User: The target is a single-stranded DNA-binding protein from Flavobacteriales: MAGSINKVILVGNLGKDPELLNFENGGSILKFAIATSENYLDKEGFKKEKTEWHNIVFRSPKMIEIGQKYLKKGDKIYVEGKIRSSQWVDNNNQNRYSFEIAADSMTMLGSKHNNFQKNETQDVKDSAKDDLPF

The starting design is a 66-residue minibinder: QSLKQRNYNFVMARIEKYGDSLDGYSPTLKRIIRDARKEGMSYDDQEMVYTIAWNFFMEKLAAASQ

Computed backbone of the complex, before any changes:
């Protein structure tokens, strides 16, 4: 076997509640997106923000159970996994690609308090103030 | 029309039919998979259909968060 490394490590916030897909043969996947953000100053000194979205998939039954039970929109999580790609063709005959992180471990880093006031987002505020993905 | 393009067209027709809103994306995803199963698609094609549909809503989510 040639030595290679396929490893992705991310810390970010969920953009929506996870989606469970059950296959009729008894298998399942849990899928969600997390956002990572970077603040920087542009050449003119103005504050800018760059947000990237990452597709996360849980395939292990244990991780699916924990993710479905505990992960909600806005939660902050650490994940490790492998990047994998999918390819299809659109109606303009163009190749389309998406990438996902097949996660093999995760750690919850915090969730919003239901009792805590949330000031930065709309009628449902579930993020901590320093974790404002939406 | 290739199988990869058939799967794309299948998804896009259902997004048009069932709705493209981010707030309603979960029911739409489930309906698309239900329809793929009813069409007798293989599990690989069902997973591809799900991936295409998921990517559509992820791109919409990314645009909304910019």
């Amino acid at each position: 076997m040639a030595g290679s490394i396929n490893k992705v490590i991310l810390v970010g916030n969920l953009g929506k509640d996870p989606e469970l897909l059950n296959f009729e043969n008894g298998g399942s996947i849990l899928k969600f997106a997390i956002a990572t953000s970077e603040n920087y100053l542009d050449k003119e000194g103005f504050k800018k923000e760059k947000t990237e979205w990452h597709n996360i998939v849980f395939r292990s039954p244990k991780m699916i159970e924990i993710g479905q039970k505990y992960l909600k929109k806005g939660d902050k999580i650490y994940v490790e996994g492998k990047i994998r790609s999918s390819q299809w063709v659109d109606n303009n005959n163009q190749n389309r690609y998406s990438f996902e992180i097949a996660a093999d471990s995760m750690t919850m880093l915090g969730s919003k308090h239901n009792n805590f006031q949330k000031n930065e987002t709309q009628d449902v505020k579930d993020s901590a103030k320093d974790d404002l993905p939406f | 029309q290739s199988l990869k393009q058939r799967n794309y067209n299948f998804v896009m027709a259902r997004i048009e039919k069932y709705g493209d809103s981010l707030d309603g994306y979960s029911p739409t995803l489930k309906r698309i998979i239900r329809d793929a199963r009813k069409e007798g698609m293989s599990y690989d094609d069902q997973e591809m259909v799900y991936t295409i549909a998921w990517n559509f809503f992820m791109e919409k989510l990314a645009a909304a968060s910019q």

Where does it sit?

Model: Mostly on the target's strands. Binder helix 1 lies against target W88 to N91, helix 2 against E19 to N22, and helix 3 crosses I29, K31, W53 and W88. Loop residues such as K16, N25 and R59 also contribute. Every structure and binding change here is a computational prediction, not an observation.

User: What do the binder mutations Q5E and S26A do?

Model: Computed binding goes down sharply from the start. Q5, in helix 1, rests on target V89 and D90 and hydrogen-bonds to the D90 backbone, while S26, in helix 2, hydrogen-bonds to target E19. The mutant has no reliable pose, but plausibly glutamate is repelled by D90, and alanine has no hydroxyl to offer E19.

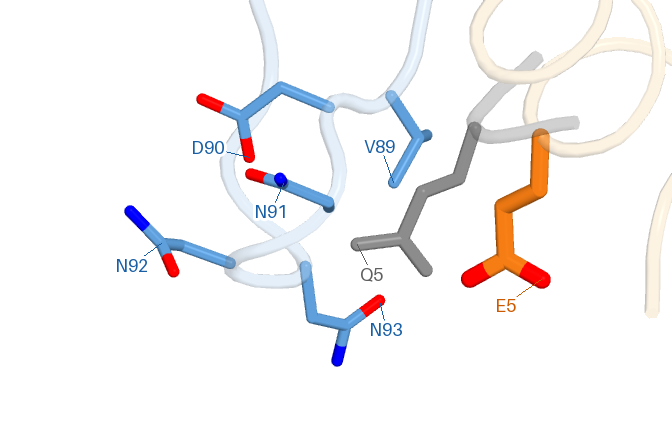
Q5E near target V89, D90 and N91, with the old side chain gray, the new one orange and target residues blue. Dashes in these pictures mark polar contacts in a single prediction; the text follows the consensus of the predictions, so the two can differ.

User: How about W54F and A62R, both in helix 3?

Model: The calculation favors this mutant, and it becomes the current lead. F54 keeps tryptophan's packing on target K31, F32 and N55, giving up the E19 contact and the hydrogen bond to N55. R62 lies against target W53, which alanine hardly reaches. Binder Y50 also gains contact with E19. A compact ring may fit better, or arginine may suit the tryptophan surface; their shares can't be separated.

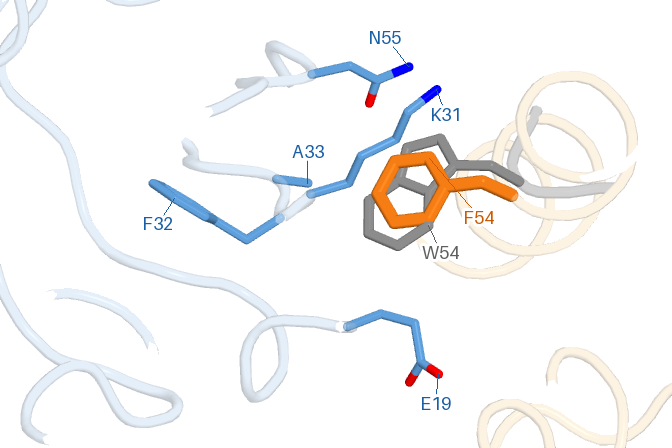
W54F with target E19, K31, F32 and N55.

User: What happens with I33P and E47D?

Model: Computed binding drops below the current lead's. P33 still touches target L21, but proline tends to distort a helix, and binder R37 loses its hydrogen bond to the target N22 backbone. In helix 3, the shorter D47 keeps the salt bridge to target R59 but no longer lies on I29.

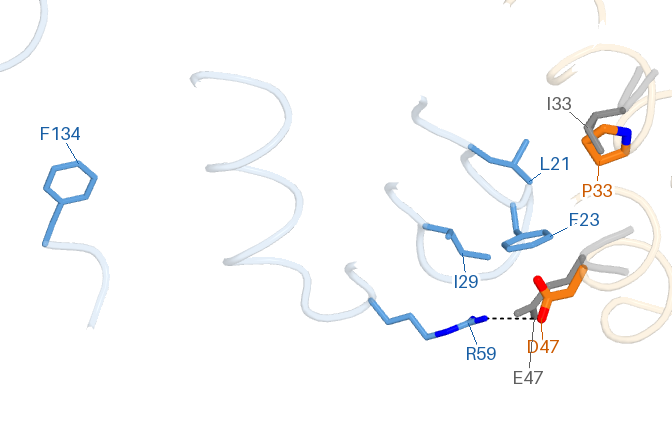
E47D and I33P with target L21, I29 and R59.

User: And L29F with L61Y?

Model: The pair is strongly disfavored by the calculation. F29, in helix 2, meets target E19 as leucine does. Near the end of helix 3, L61 sits on target G15 and W53, whereas Y61 touches K16 and W53, and binder S65 loses its hold on W53. The ring may be too bulky for that corner.

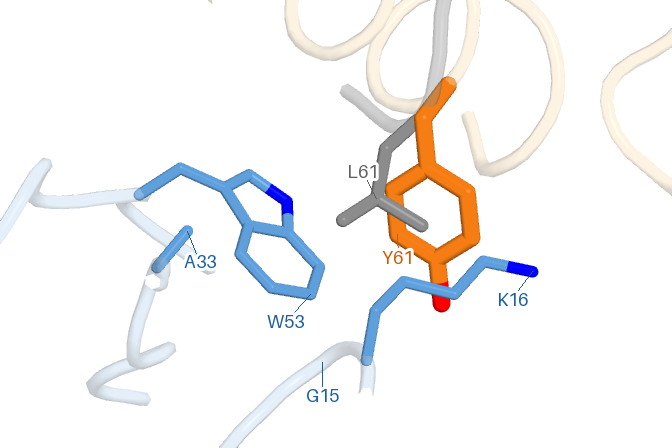
L61Y with target G15, K16 and W53.

User: What about S26R and M48D?

Model: Computed binding falls steeply, with no dependable pose. Arginine could in principle pair with target E19, but it is far longer than the serine bonded there. M48, in helix 3, only grazes target Q87 and W88, and aspartate may put an unwelcome charge beside that ring.

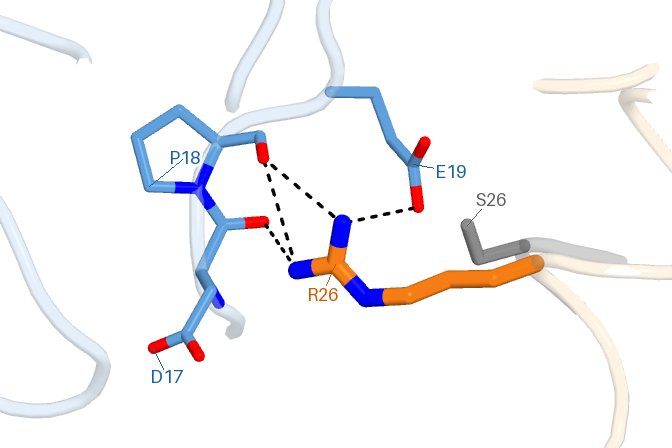
S26R with target D17, P18 and E19.

User: Suppose L29F is paired with Y43H.

Model: That is disfavored relative to the current lead. F29 again meets target E19. Early in helix 3, Y43 covers target F23 and N25, while the smaller histidine reaches only F23; contacts gained elsewhere don't compensate. The loss is milder than when L29F comes with L61Y, suggesting that L61Y costs more than Y43H.

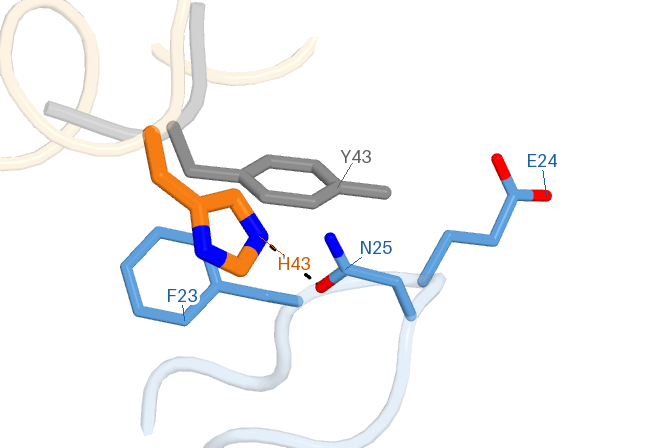
Y43H with target F23, E24 and N25.

User: How do Y50L and S65G fare?

Model: Computed binding goes far down. Y50, in helix 3, spans target E19, L21, I29 and K31 and hydrogen-bonds to the E19 backbone. Leucine keeps the others but loses E19, and binder L29 and K30 let go of it too, so the ring's reach may matter. Glycine, which also weakens helices, removes S65's hydrogen bond and packing with target W53.

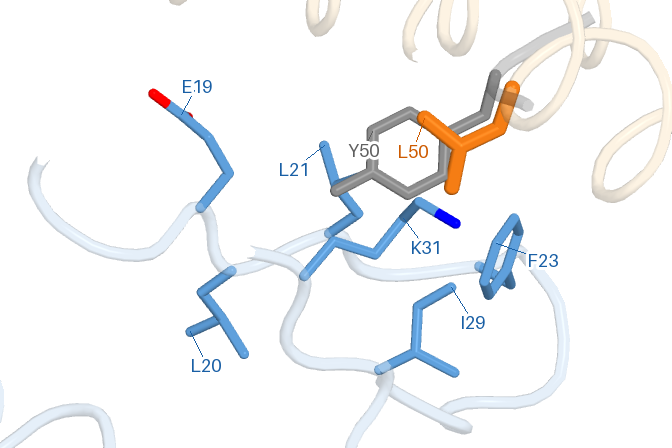
Y50L with target E19, L21, I29 and K31.

User: What comes of Y25F and L61E?

Model: The calculation heavily disfavors them. F25, in helix 2, stays on target K16 and touches E19, but lacks tyrosine's hydrogen bond to the D17 backbone. E61 trades leucine's packing on target G15 and W53 for a salt bridge with K16, while binder K30 loses its bridge to E19. An exposed charge pair is probably a poor substitute for nonpolar packing.

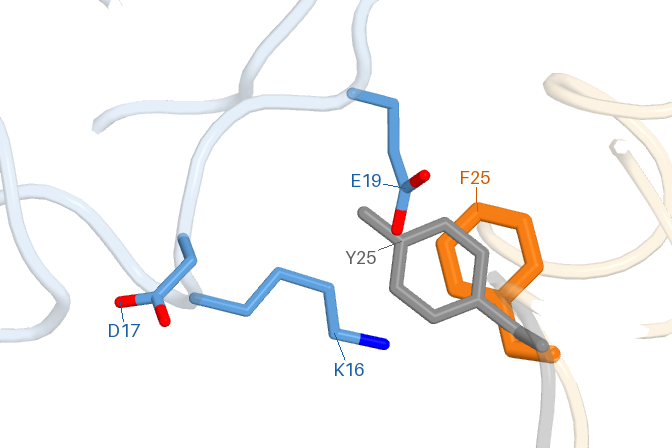
Y25F with target K16, D17 and E19.

User: And K30I together with L61H?

Model: There is a large fall in computed binding, and the mutant can't be placed with confidence. Isoleucine cannot form the salt bridge that K30, in helix 2, makes with target E19. Histidine is flatter and more polar than leucine, and may fit poorly against target G15 and W53.

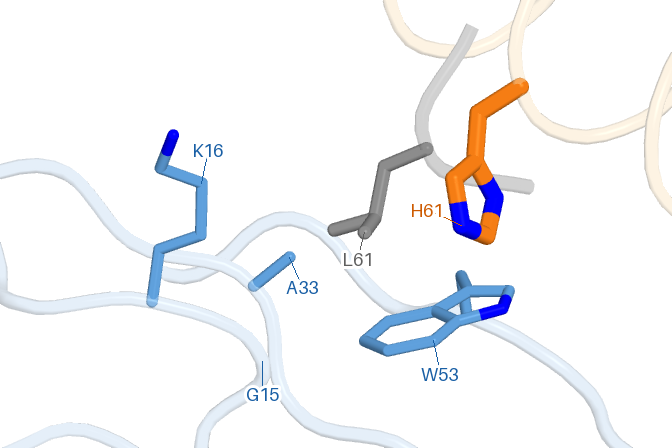
L61H with target G15, K16 and W53.

User: What do R34L and L61Q give?

Model: Another strongly disfavored mutant without a trustworthy pose. R34, in helix 2, has no lasting contact with the target, so contacts can't explain its part. Glutamine brings a polar amide to leucine's spot by target W53. Each of these replacements of L61 accompanies a large loss, which points to leucine, though none is made alone.

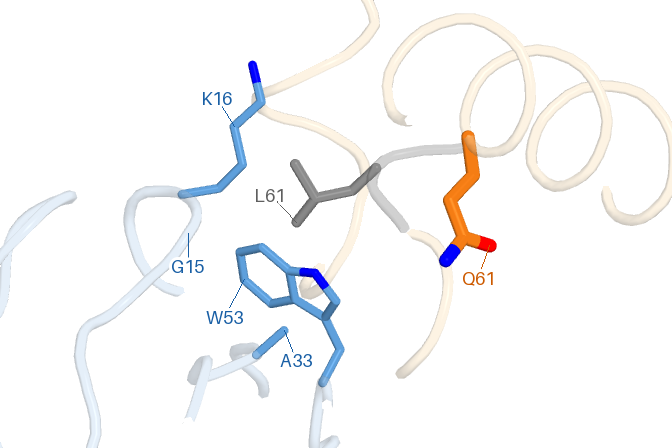
L61Q, laid onto the current lead's pose, with target G15, K16 and W53.

User: How does N9K with F54L compare?

Model: Computed binding is much lower. K9, in helix 1, leans on target N91, which asparagine only brushes. L54, however, keeps only target N55, losing K31 and F32, and binder L29, I33 and Y43 each shed a contact. Leucine seems unable to fill the space the ring occupies.

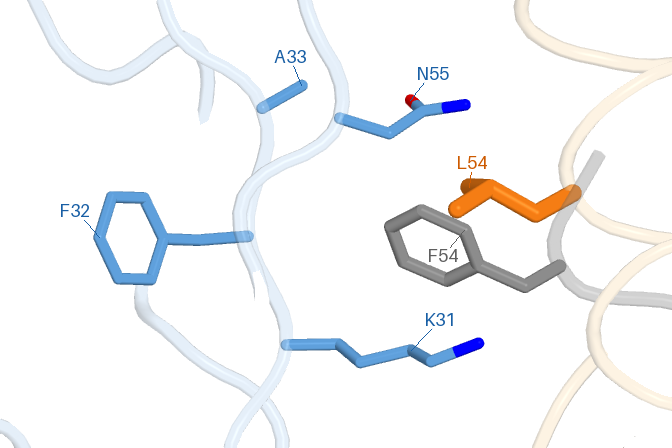
F54L with target K31, F32 and N55.

User: What about Y43L and I52A?

Model: These are disfavored by the calculation. L43 still covers target F23 and N25. In mid-helix 3, alanine loses I52's packing on target W88, and binder N55 comes off W88 and S98 despite gaining a hydrogen bond elsewhere. Uncovering that tryptophan is the likelier cost.

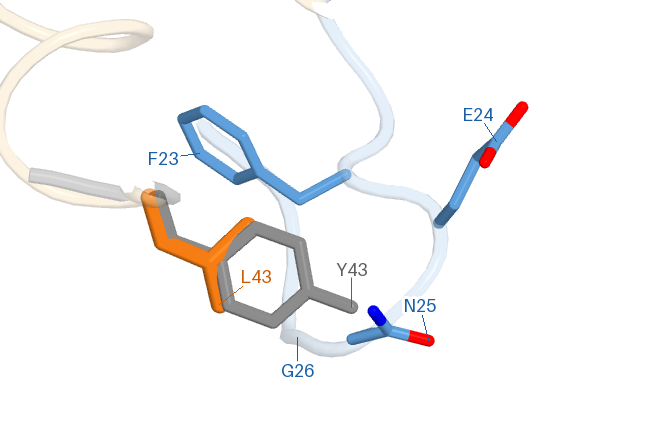
Y43L with target F23, E24 and N25.

User: Suppose D23F accompanies Y50L.

Model: Computed binding drops a long way, and no convincing pose emerges. D23, in a binder loop, scarcely meets target K16, so its contacts say little. Leucine again removes the ring lying across target E19, L21, I29 and K31. Large losses in both Y50L mutants cast suspicion on that mutation.

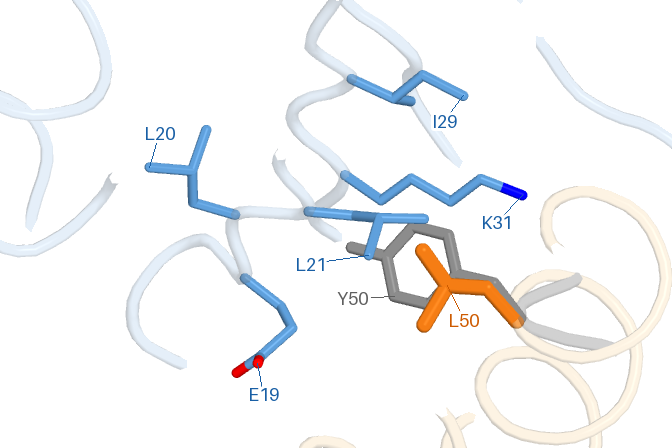
Y50L, laid onto the current lead's pose, with target E19, L21, I29 and K31.

User: And Y25K with F54M?

Model: The calculation disfavors this by a wide margin and leaves the pose uncertain. Lysine replaces a tyrosine resting on target K16, likely setting like charges together. Methionine is hydrophobic but, like leucine, offers no flat ring to target K31, F32 and N55.

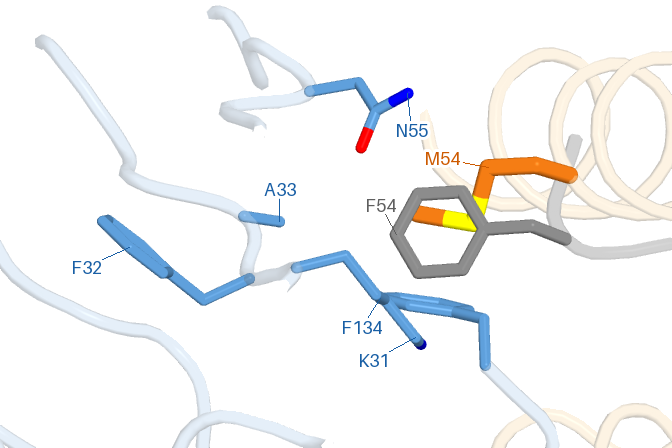
F54M with target K31, F32 and N55.

User: What do N9H and E47Q do?

Model: Computed binding goes down. H9, like asparagine, barely reaches target N91. Neutral Q47 loses both the salt bridge to target R59 and the packing on I29, touching F23 instead. Together with E47D, this suggests that the position benefits from glutamate's charge and its length.

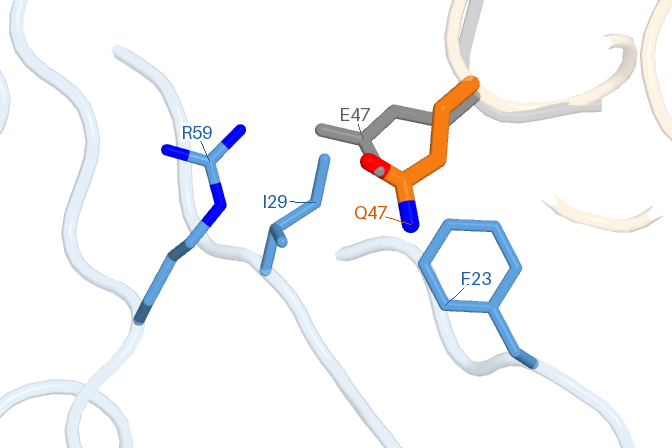
E47Q with target F23, I29 and R59.

User: How about N9Q and Y50F?

Model: This mutant is strongly favored and becomes the current lead, keeping W54F and A62R. Glutamine, a carbon longer than asparagine, hydrogen-bonds to target N91. F50 loses the hydrogen bond to the target E19 backbone yet still covers E19, L21, I29 and K31. The ring therefore appears to matter more than the hydroxyl, although the gain can't be assigned to either mutation alone.

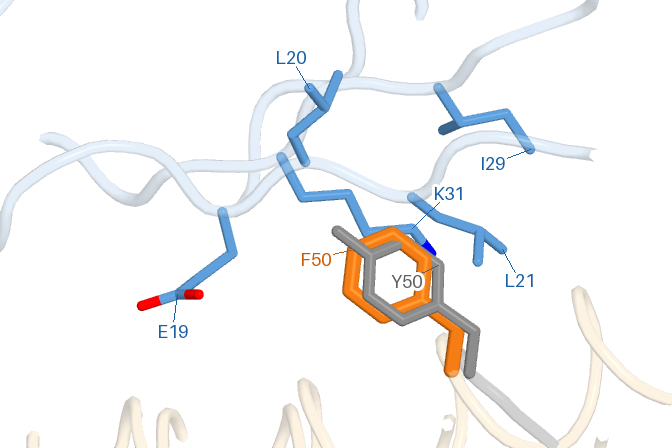
Y50F with target E19, L21, I29 and K31.

User: What happens with Q9E and I33W?

Model: Computed binding falls far below the new lead's. E9 loses the hydrogen bond to target N91, perhaps because it lacks glutamine's donor group. W33 spreads from target L21 onto N22, and binder R37 swaps its bond to the N22 backbone for a salt bridge with E24. Binder K4 also loses target Q87. The bulky ring may nudge the binder out of position.

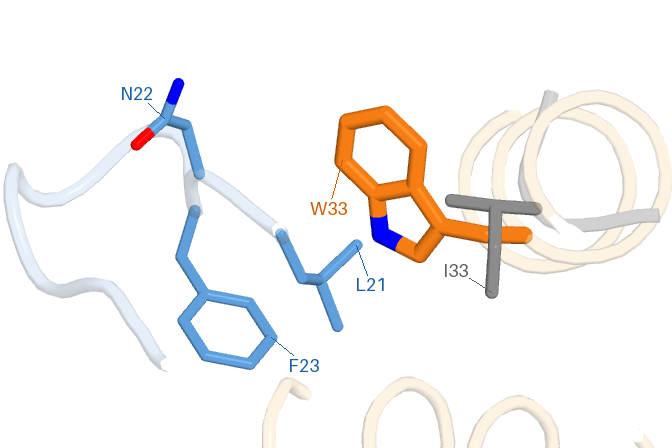
I33W with target L21, N22 and F23.

User: Which design comes out best overall?

Model: The current lead, carrying N9Q, Y50F, W54F and A62R. Its computed binding is far above the start's, and its interface is predicted with confidence: QSLKQRNYQFVMARIEKYGDSLDGYSPTLKRIIRDARKEGMSYDDQEMVFTIAFNFFMEKLRAASQ

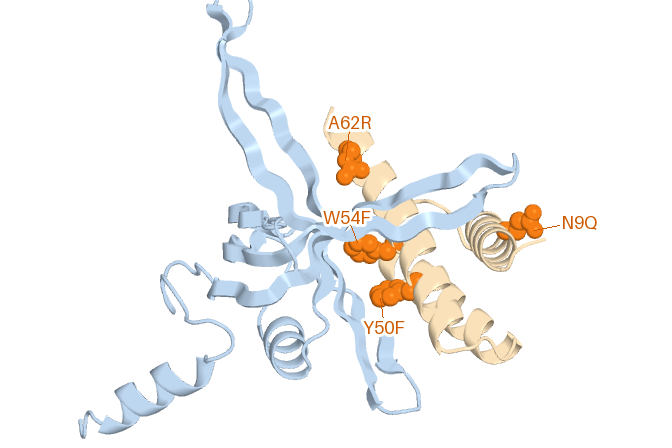
The whole final complex, with the target pale blue, the binder pale orange and side chains that differ from the start as orange spheres.

User: So what does this target want from a binder?

Model: With mutations always paired, each position's role is an inference. At the center, the predictions favor aromatic rings, best as phenylalanines: binder F50 over target L21, I29 and K31, and F54 against target K31, F32 and N55. They favor covering both target tryptophans, W53 with binder L61, R62 and S65, and W88 with binder Y8, M48 and I52. Binder I33 suits target L21, and binder Y25 and Y43 suit the loop residues K16 and N25.

Around that packing, they favor polar groups of matching reach and charge: binder E47 for target R59, binder S26 and K30 for target E19, and neutral Q5 and Q9 for the target's D90 backbone and N91.

They disfavor mutants that put non-aromatic side chains at binder 50 or 54, polar or bulky ones at 61, acids at 5, 9 or 48, alanine at 52, or proline or tryptophan at 33. A new salt bridge is no assurance of better computed binding when established contacts are lost with it.